# A nanobody interface with 6,7-dimethyl-8-ribityllumazine synthase

Target, 6,7-dimethyl-8-ribityllumazine synthase from Pseudomonadota: MKKKILIISSSFYKDLEKNLLTSALKEIDKKLFDVNHFSVSGAYEIPQLLNILLKDKKYAFCIALGCIIKGETPHFDIISQSVSDKLLEISIKYNVPVSNGILNCNNFKQAEVRSDPKLKNKGGEAVLAALSVYNSIYKLK

Starting nanobody, numbered sequentially: EVQLVESGGGLVQTGDSLRLSCAASGSIYDFYYSAWFRQAPGKQRELVARVNIFGKTNYADFAKVRFTISRDTAKQTVYLQMSSLRPEDTAVYYCAVFRGDDSYWGQGTQVTVSS

Predicted starting complex, target first:
Amino acid sequence: MKKKILIISSSFYKDLEKNLLTSALKEIDKKLFDVNHFSVSGAYEIPQLLNILLKDKKYAFCIALGCIIKGETPHFDIISQSVSDKLLEISIKYNVPVSNGILNCNNFKQAEVRSDPKLKNKGGEAVLAALSVYNSIYKLK
Amino acid sequence: EVQLVESGGGLVQTGDSLRLSCAASGSIYDFYYSAWFRQAPGKQRELVARVNIFGKTNYADFAKVRFTISRDTAKQTVYLQMSSLRPEDTAVYYCAVFRGDDSYWGQGTQVTVSS
């Protein structure tokens, strides 16, 4: 049976979410993994939903996708650090790889370039980072 | 840090094939992606093909049928096999590798396709 993976994405910037999700899905081998995807309203909600789901469900690895843009998010530095810290904390708490694909950008153009599947492809990179940890644990490849 | 050196470019005729090589000074497996980009005069640099660390490839639409990206693990070299070349493929071709904020690029190799 296929292993399940979790993607939680923020819909705060819908076009950026679409780019990140497209990028991530391109890197996932559908023969090996089933994707459970949930969308939340903002990056701050991602660790909250992740913790709730991991209490009851098992995933091979998890991917957080989203974008936080300076000047549009009050206390940008604090929110960015808090989300990143909590994602790592949850990964350690549940012994499951959690990749942080939440982009912390200075402006919207930077976010577009980083999220674009044809450019920086950061959503895809997040999957590869999680898969690298997963493979080290389980030696599946 | 890694250095990338492209080779194999040149002047060819429409319909010809050409293989580009990108020799890396270190392990290309330290990076999530190895890729080829191209830039024609007056145009933005565009992705041609990439291969991720696990061997999965992705191609631009114009390249899907005619071009193949591959790697040689022993030589730490990335290849781009181009066939059925067209004048529209005339560009400087760049090899690149990526991980996080780090990106490393070669100097580029010119490919010119005459009518």
């Amino acid at each position: 049976m296929k292993k399940k993976i979790l993607i939680i994405s923020s819909s705060f910037y819908k076009d950026l979410e679409k780019n990140l999700l497209t990028s991530a899905l391109k890197e996932i081998d559908k023969k090996l993994f089933d994707v459970n995807h949930f969308s939340v309203s903002g990056a701050y909600e991602i660790p909250q939903l992740l913790n709730i789901l991991l209490k009851d469900k098992k995933y091979a690895f998890c991917i957080a996708l989203g974008c936080i843009i300076k000047g549009e998010t009050p206390h940008f530095d604090i929110i960015s650090q808090s989300v990143s810290d909590k994602l790592l904390e949850i990964s350690i708490k549940y012994n499951v790889p959690v990749s942080n694909g939440i982009l912390n950008c200075n402006n919207f153009k930077q976010a577009e370039v980083r999220s674009d599947p044809k450019l920086k492809n950061k959503g895809g990179e997040a999957v590869l980072a999680a898969l690298s940890v997963y493979n080290s644990i389980y030696k599946l490849k | 840090e890694v250095q990338l050196v492209e080779s194999g470019g040149g002047l060819v005729q429409t319909g010809d094939s050409l293989r580009l090589s990108c020799a890396a000074s270190g392990s290309i497996y330290d990076f999530y992606y190895s890729a080829w980009f191209r830039q024609a005069p007056g145009k933005q640099r565009e992705l041609v093909a990439r291969v991720n660390i696990f061997g999965k490839t992705n191609y631009a639409d114009f390249a899907k049928v005619r071009f193949t990206i591959s790697r040689d693990t022993a030589k730490q070299t990335v290849y781009l096999q181009m066939s059925s070349l067209r004048p529209e493929d005339t560009a400087v071709y760049y090899c690149a590798v990526f991980r996080g904020d780090d990106s490393y690029w070669g100097q580029g190799t010119q490919v010119t396709v005459s009518s």

All structures and binding changes are computed predictions, not laboratory measurements.

## Polar and aromatic contacts of the CDRs

The first mutant of the nanobody combines p.Arg50Phe and p.Lys56Ser in CDR2. Arg50 and Lys56 hydrogen-bond to the target backbone at Pro117 and Lys26, and rest against target Asn121 and Glu27, respectively. The pair is predicted to weaken binding greatly, so the starting design remains the current lead. No reliable complex emerges, possibly because both long hydrogen-bond donors are gone.

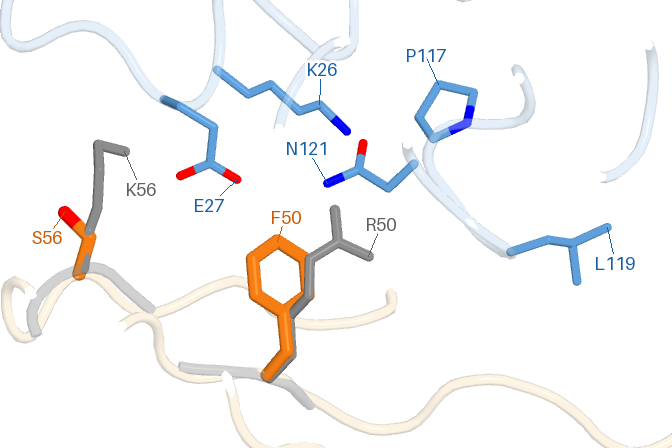
Mutations p.Arg50Phe and p.Lys56Ser overlaid on the earlier pose (old side chains gray, new orange), near target Lys26, Glu27, Pro117 and Asn121 (blue). Each close-up shows one of several predicted models, with close polar atoms joined by dashes; the text counts only contacts that most of the models share.

The next mutant carries p.Tyr33Gly, p.Asn52Ser, p.Phe98Tyr and p.Ser103Phe. Tyr33 and Asn52 both hydrogen-bond to target Glu27 and contact Leu128, with Tyr33 also bonding to Asn121 and touching Glu125. Ser103 grazes target Lys120, and Phe98 has no stable partner. This mutant is modelled to bind far less tightly than the current lead. Its placement is uncertain, but shrinking residues 33 and 52 plausibly hollows out the interface.

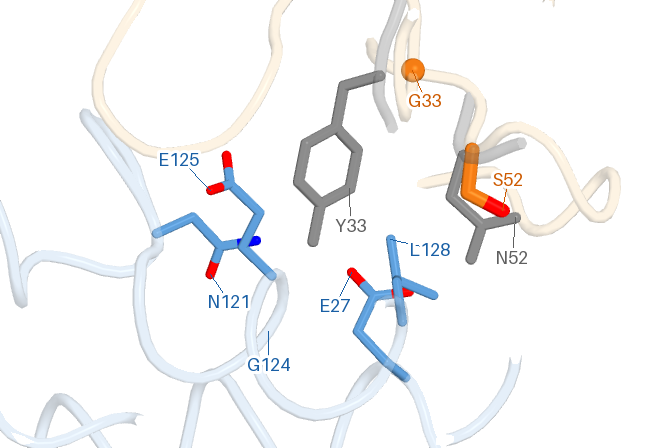
Mutations p.Tyr33Gly and p.Asn52Ser on the earlier pose, with target Glu27, Asn121 and Leu128.

Mutations p.Phe54Trp and p.Asp101Tyr alter a ring lying on target Leu128, Leu131 and Ser132, and a salt bridge to target Lys122. If tested, the mutant is expected to fall far behind the current lead. No dependable pose shows why, although the larger ring or the lost charge could be responsible.

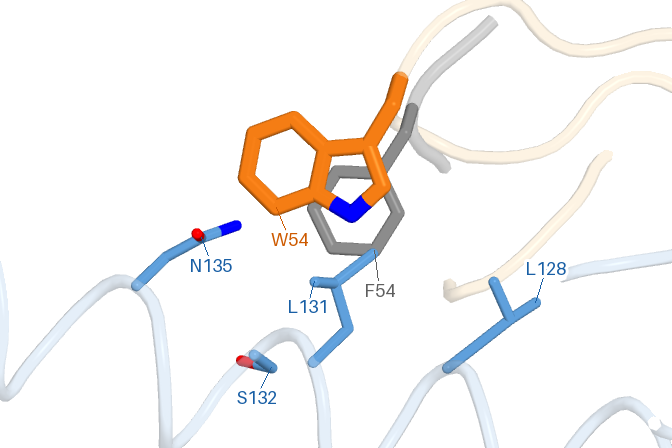
Mutation p.Phe54Trp beside target Leu128, Leu131 and Ser132.

In CDR3, p.Asp101Asn and p.Ser103Met replace the acid paired with target Lys122 and the serine brushing target Lys120. Predicted binding deteriorates sharply. The contacts are unresolved; lost negative charge beside these lysines may matter, as may the bulk of methionine.

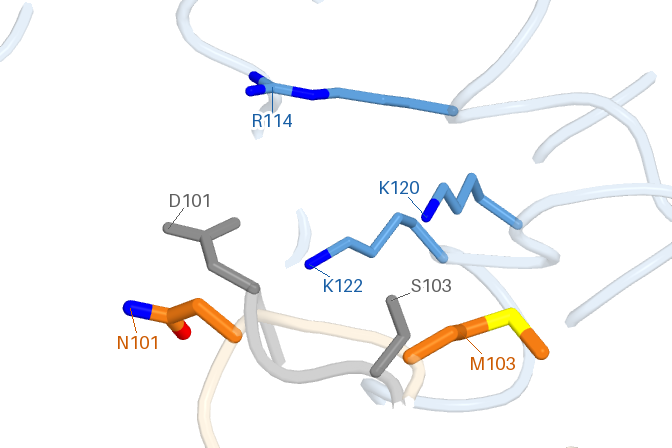
Mutations p.Asp101Asn and p.Ser103Met on the earlier pose, with target Lys120 and Lys122.

In CDR1, p.Tyr29Ser changes a residue without steady contacts, while p.Tyr32Phe changes a ring resting on target Glu125, Leu128 and Ala129. The mutant appears in the model to bind about as tightly, and the current lead is retained. Phe32 keeps the same partners and Ser29 stays unengaged, suggesting that the hydroxyl at position 32 is dispensable.

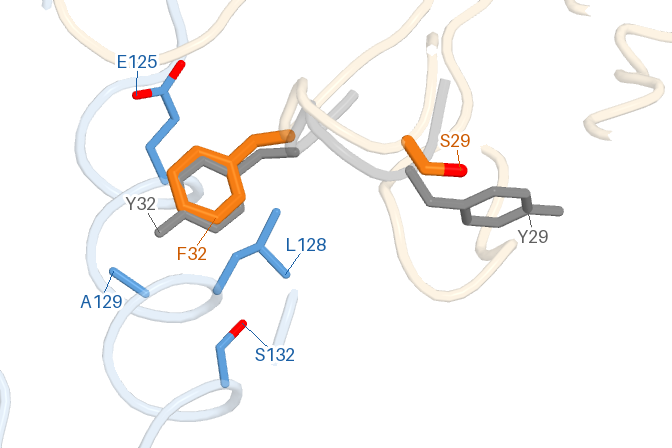
Mutations p.Tyr32Phe and p.Tyr29Ser, with target Glu125, Leu128 and Ala129.

Another mutant joins p.Asn52Phe, p.Phe54Gln, p.Phe98Leu and p.Gly100Asn. Asn52 bonds to target Glu27, Phe54 covers the target leucines, Phe98 lacks a steady contact, and the Gly100 backbone bonds to target Glu125. The expectation is that this set weakens binding severely. No credible pose results, perhaps because a nonpolar ring now faces an acid while a polar amide faces leucines.

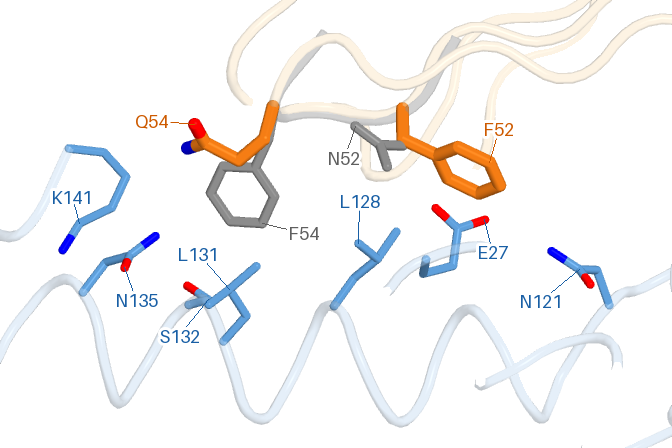
Mutations p.Phe54Gln and p.Asn52Phe on the earlier pose, with target Glu27, Leu128 and Leu131.

Mutations p.Phe54Leu and p.Ser103Pro replace the ring on target Leu128 and Leu131 and the serine near target Lys120. Computed binding is much weaker than for the current lead. The geometry is unsettled: leucine may cover the target helix less well, or proline may distort CDR3.

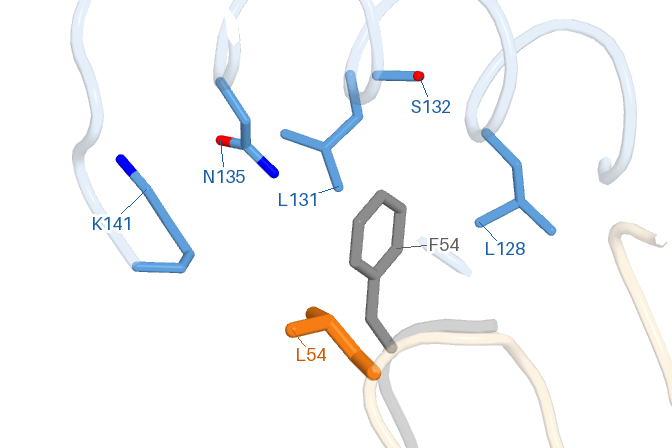
Mutation p.Phe54Leu on the earlier pose, with target Leu128, Leu131 and Ser132.

The pair p.Tyr32His and p.Gly100Asp affects two neighbours of target Glu125, which contact it through ring packing and a backbone hydrogen bond, respectively. By prediction, this mutant should trail the current lead by a wide margin. It cannot be placed reliably, but Asp100 could repel Glu125, and histidine offers less hydrophobic surface.

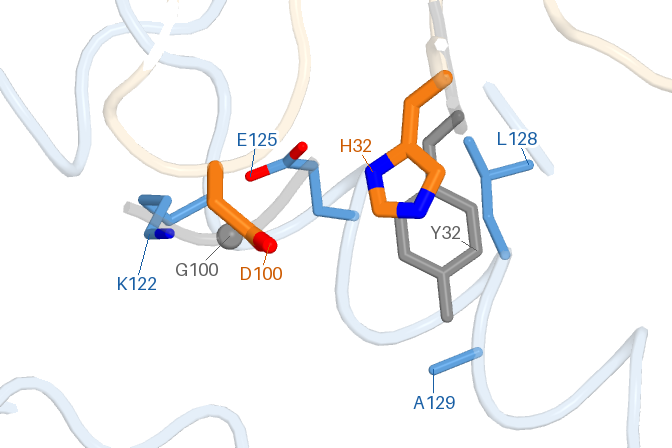
Mutations p.Tyr32His and p.Gly100Asp near target Lys122, Glu125 and Leu128.

## Around target Glu27 and Lys120 to Leu131

The next mutations in the binder are p.Ile28Thr, p.Tyr33Phe, p.Asn58His and p.Ser103Glu. Binder Ile28 has no stable contact, and Tyr33 hydrogen-bonds to target Glu27 and Asn121. Asn58 only skims target Lys26 and Glu27, as Ser103 does Lys120. Predicted binding improves, and this mutant becomes the current lead.

Phe33 gives up the hydrogen bonds but lies against target Glu27, Asn121, Glu125 and Leu128, while Thr28 remains unengaged. His58 rests on target Lys26, and new salt bridges join Glu103 to target Lys120 and binder Arg50 to target Glu27. These charge pairs may explain the gain, although no mutation is tested alone.

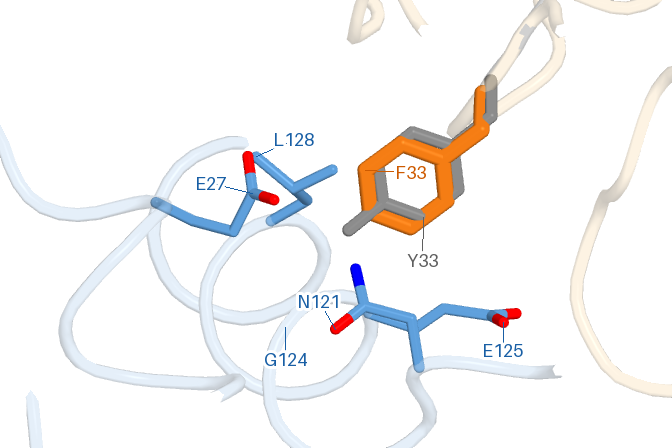
Mutation p.Tyr33Phe among target Glu27, Asn121, Glu125 and Leu128.

On this background, p.Phe33Tyr accompanies p.Asn52Phe, p.Phe54Tyr and p.Gly100His. Phe33 packs as just described, Asn52 bonds to target Glu27, Phe54 covers the target leucines, and the Gly100 backbone now bonds to target Lys122 and Glu125. The modelled binder appears to hold far less tightly. No trustworthy pose is found; since the starting design accommodates Tyr33, the bulkier residues at 52, 54 and 100 are likelier causes.

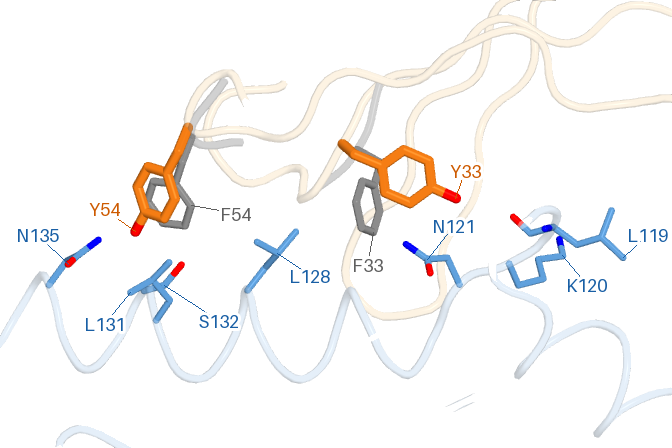
Mutations p.Phe54Tyr and p.Phe33Tyr on the earlier pose, with target Asn121, Leu128 and Leu131.

A further mutant combines p.Phe33Met, p.Lys56Leu, p.Arg99Lys and p.Gly100Glu. Lys56 bonds to the target backbone at Lys26 and Ile28, while Phe33, Gly100 and, faintly, Arg99 all meet target Glu125. The combination is predicted to weaken binding substantially. Its contacts cannot be assigned, but losing the ring and placing an acid beside Glu125 are plausible liabilities.

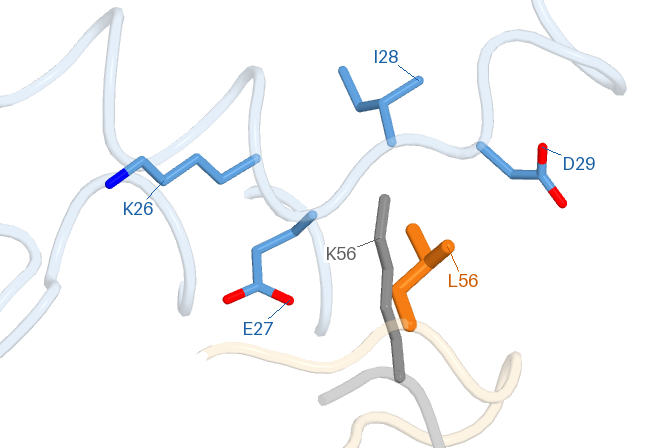
Mutation p.Lys56Leu near target Lys26, Glu27 and Ile28.

Mutations p.Phe33Ser, p.Arg50Trp, p.Asn52Gly and p.Asp101Arg replace the ring, salt bridge and hydrogen bond at target Glu27, plus an acid now only grazing target Lys122. This mutant is computed to bind far more weakly than the current lead. It adopts no clear pose, possibly because Glu27 loses its partners and Arg101 approaches a like charge.

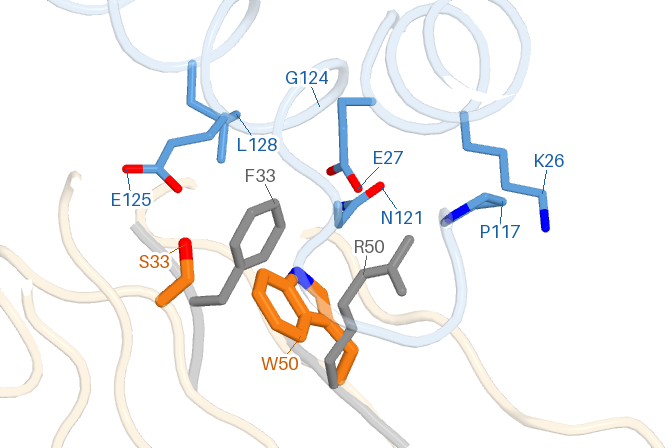
Mutations p.Arg50Trp and p.Phe33Ser on the earlier pose, with target Glu27, Pro117 and Asn121.

The pair p.Asp30Asn and p.Lys56Leu changes an acid with no steady contact and the lysine bonded to the backbone of target Lys26 and Ile28. In a test, it would be expected to come out behind the current lead. Asn30 stays unengaged, Leu56 leans on target Glu27 and Ile28, and binder Phe33 loses contact with target Asn121. Nonpolar packing seems a poor substitute for lysine beside this polar stretch, although an effect of Asn30 is not excluded.

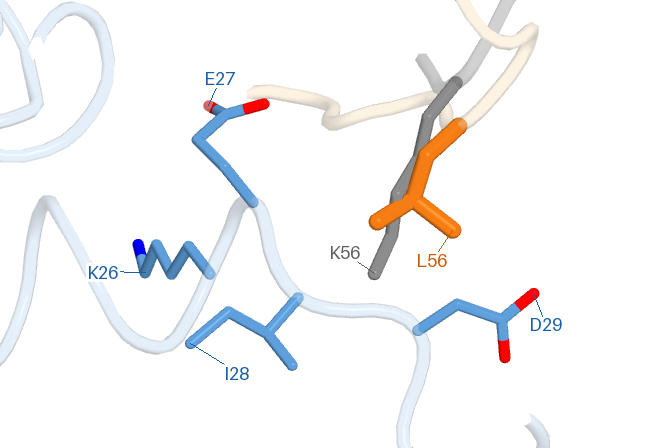
Mutation p.Lys56Leu beside target Lys26, Glu27, Ile28 and Asp29.

Mutations p.Tyr32Glu and p.Phe33Trp alter adjacent rings that share target Glu125 and Leu128. Modelled binding deteriorates steeply. No convincing complex forms; Glu32 may repel Glu125, and tryptophan may be too large for its site.

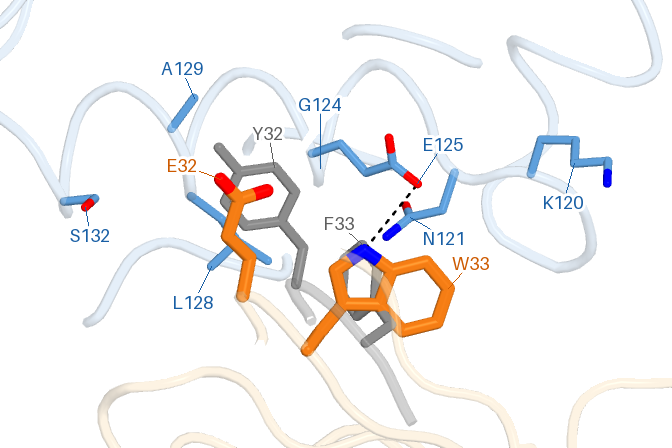
Mutations p.Phe33Trp and p.Tyr32Glu near target Asn121, Glu125 and Leu128.

With p.Tyr32Leu and p.Asn52Asp, the binder exchanges its ring over target Glu125, Leu128 and Ala129 and its amide bonded to target Glu27. It appears, by prediction, to bind much less tightly. The pose is indeterminate, but aspartate would put a negative charge in place of a donor beside Glu27, and leucine lacks a flat packing face.

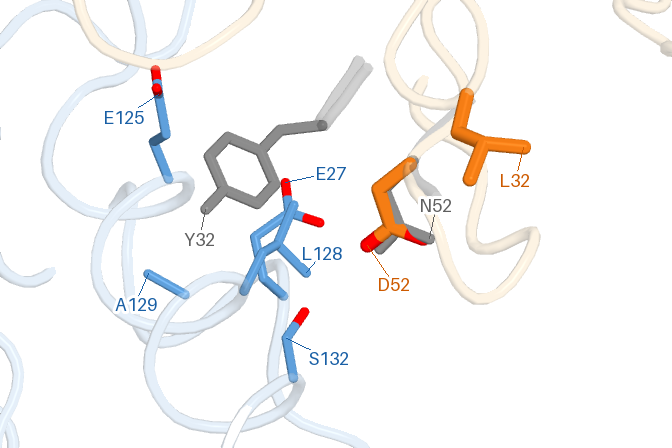
Mutations p.Tyr32Leu and p.Asn52Asp on the earlier pose, with target Glu27, Glu125 and Leu128.

In CDR2, p.Arg50Asn and p.Phe54Leu replace the arginine reaching target Glu27, Pro117 and Asn121 and the ring on target Leu128 and Leu131. The expectation is greatly weakened binding. No firm pose emerges, but asparagine cannot preserve the salt bridge. Both Leu54 mutants fare poorly, though neither isolates that mutation.

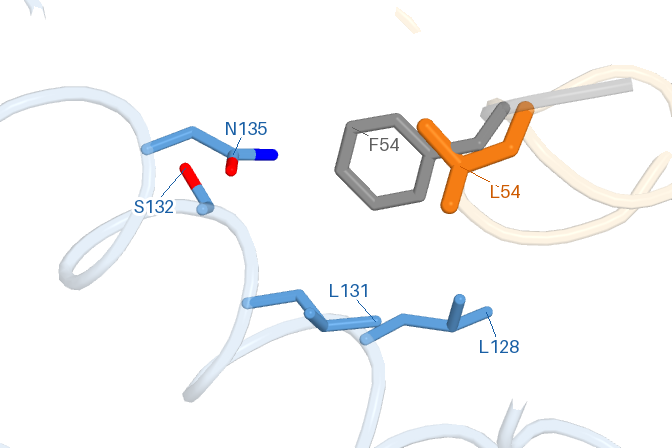
Mutation p.Phe54Leu beside target Leu128, Leu131 and Ser132.

## The CDR3 edge

Mutations p.Phe98Tyr and p.Arg99Gly change a ring without a steady partner and an arginine that just brushes target Glu125. This mutant is predicted to bind far more tightly than the current lead and replaces it. Tyr98 lightly touches target Leu119 and Lys120, Gly99 still brushes Glu125, and binder Phe33 no longer rests on target Glu27.

These small contact changes do not explain so large a gain. Glycine may let CDR3 settle more favorably, or removing a positive charge may help near the target lysines, but neither mutation can be credited alone.

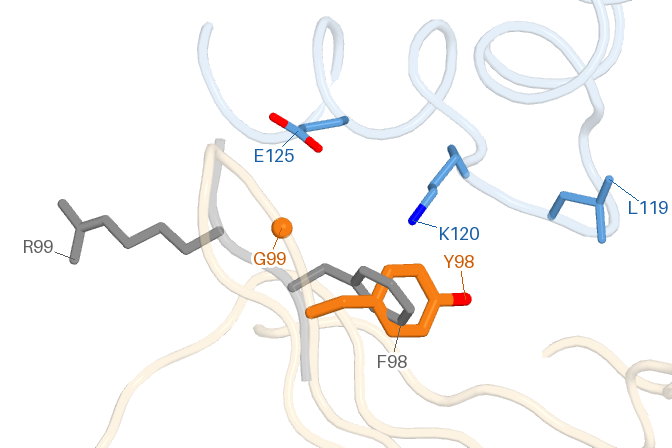
Mutations p.Phe98Tyr and p.Arg99Gly near target Leu119, Lys120 and Glu125.

## The interface as a whole

The best design carries p.Ile28Thr, p.Tyr33Phe, p.Asn58His, p.Phe98Tyr, p.Arg99Gly and p.Ser103Glu. It is predicted to bind far better than the starting nanobody, with moderate confidence in the modelled interface.

Final nanobody: EVQLVESGGGLVQTGDSLRLSCAASGSTYDFYFSAWFRQAPGKQRELVARVNIFGKTHYADFAKVRFTISRDTAKQTVYLQMSSLRPEDTAVYYCAVYGGDDEYWGQGTQVTVSS

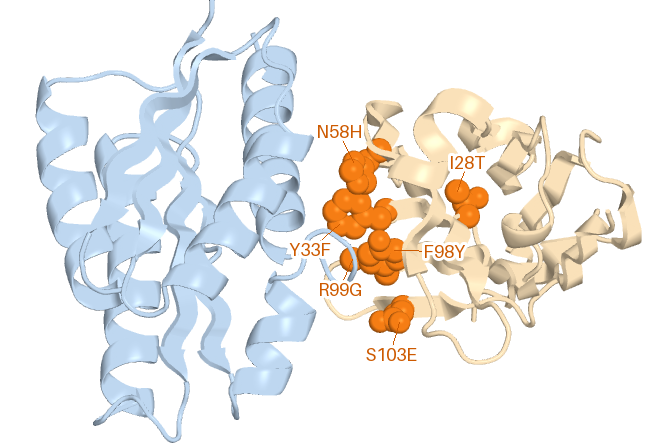
The final complex, with the target pale blue, the binder pale orange and side chains that differ from the start as orange spheres.

The predictions favor aromatic rings against the target helix from Glu125 to Ser132: tyrosine or phenylalanine at binder position 32, and phenylalanine at 33 and 54. Around target Lys26 and Glu27, they favor polar and basic binder residues, with Arg50 forming a salt bridge, Asn52 a hydrogen bond, and Lys56 and His58 packing alongside.

In CDR3, they favor Gly100, whose backbone bonds to target Lys122 and Glu125, together with the Tyr98 and Gly99 pair. Every lead also pairs an acid with a target lysine, first Asp101 with Lys122 and later Glu103 with Lys120.

The predictions disfavor shrinking or enlarging the central rings, removing the partners of target Glu27, placing acids beside target Glu27 or Glu125, and replacing binder Gly100 or Asp101. Because every mutant combines mutations, these preferences for individual positions remain inferences.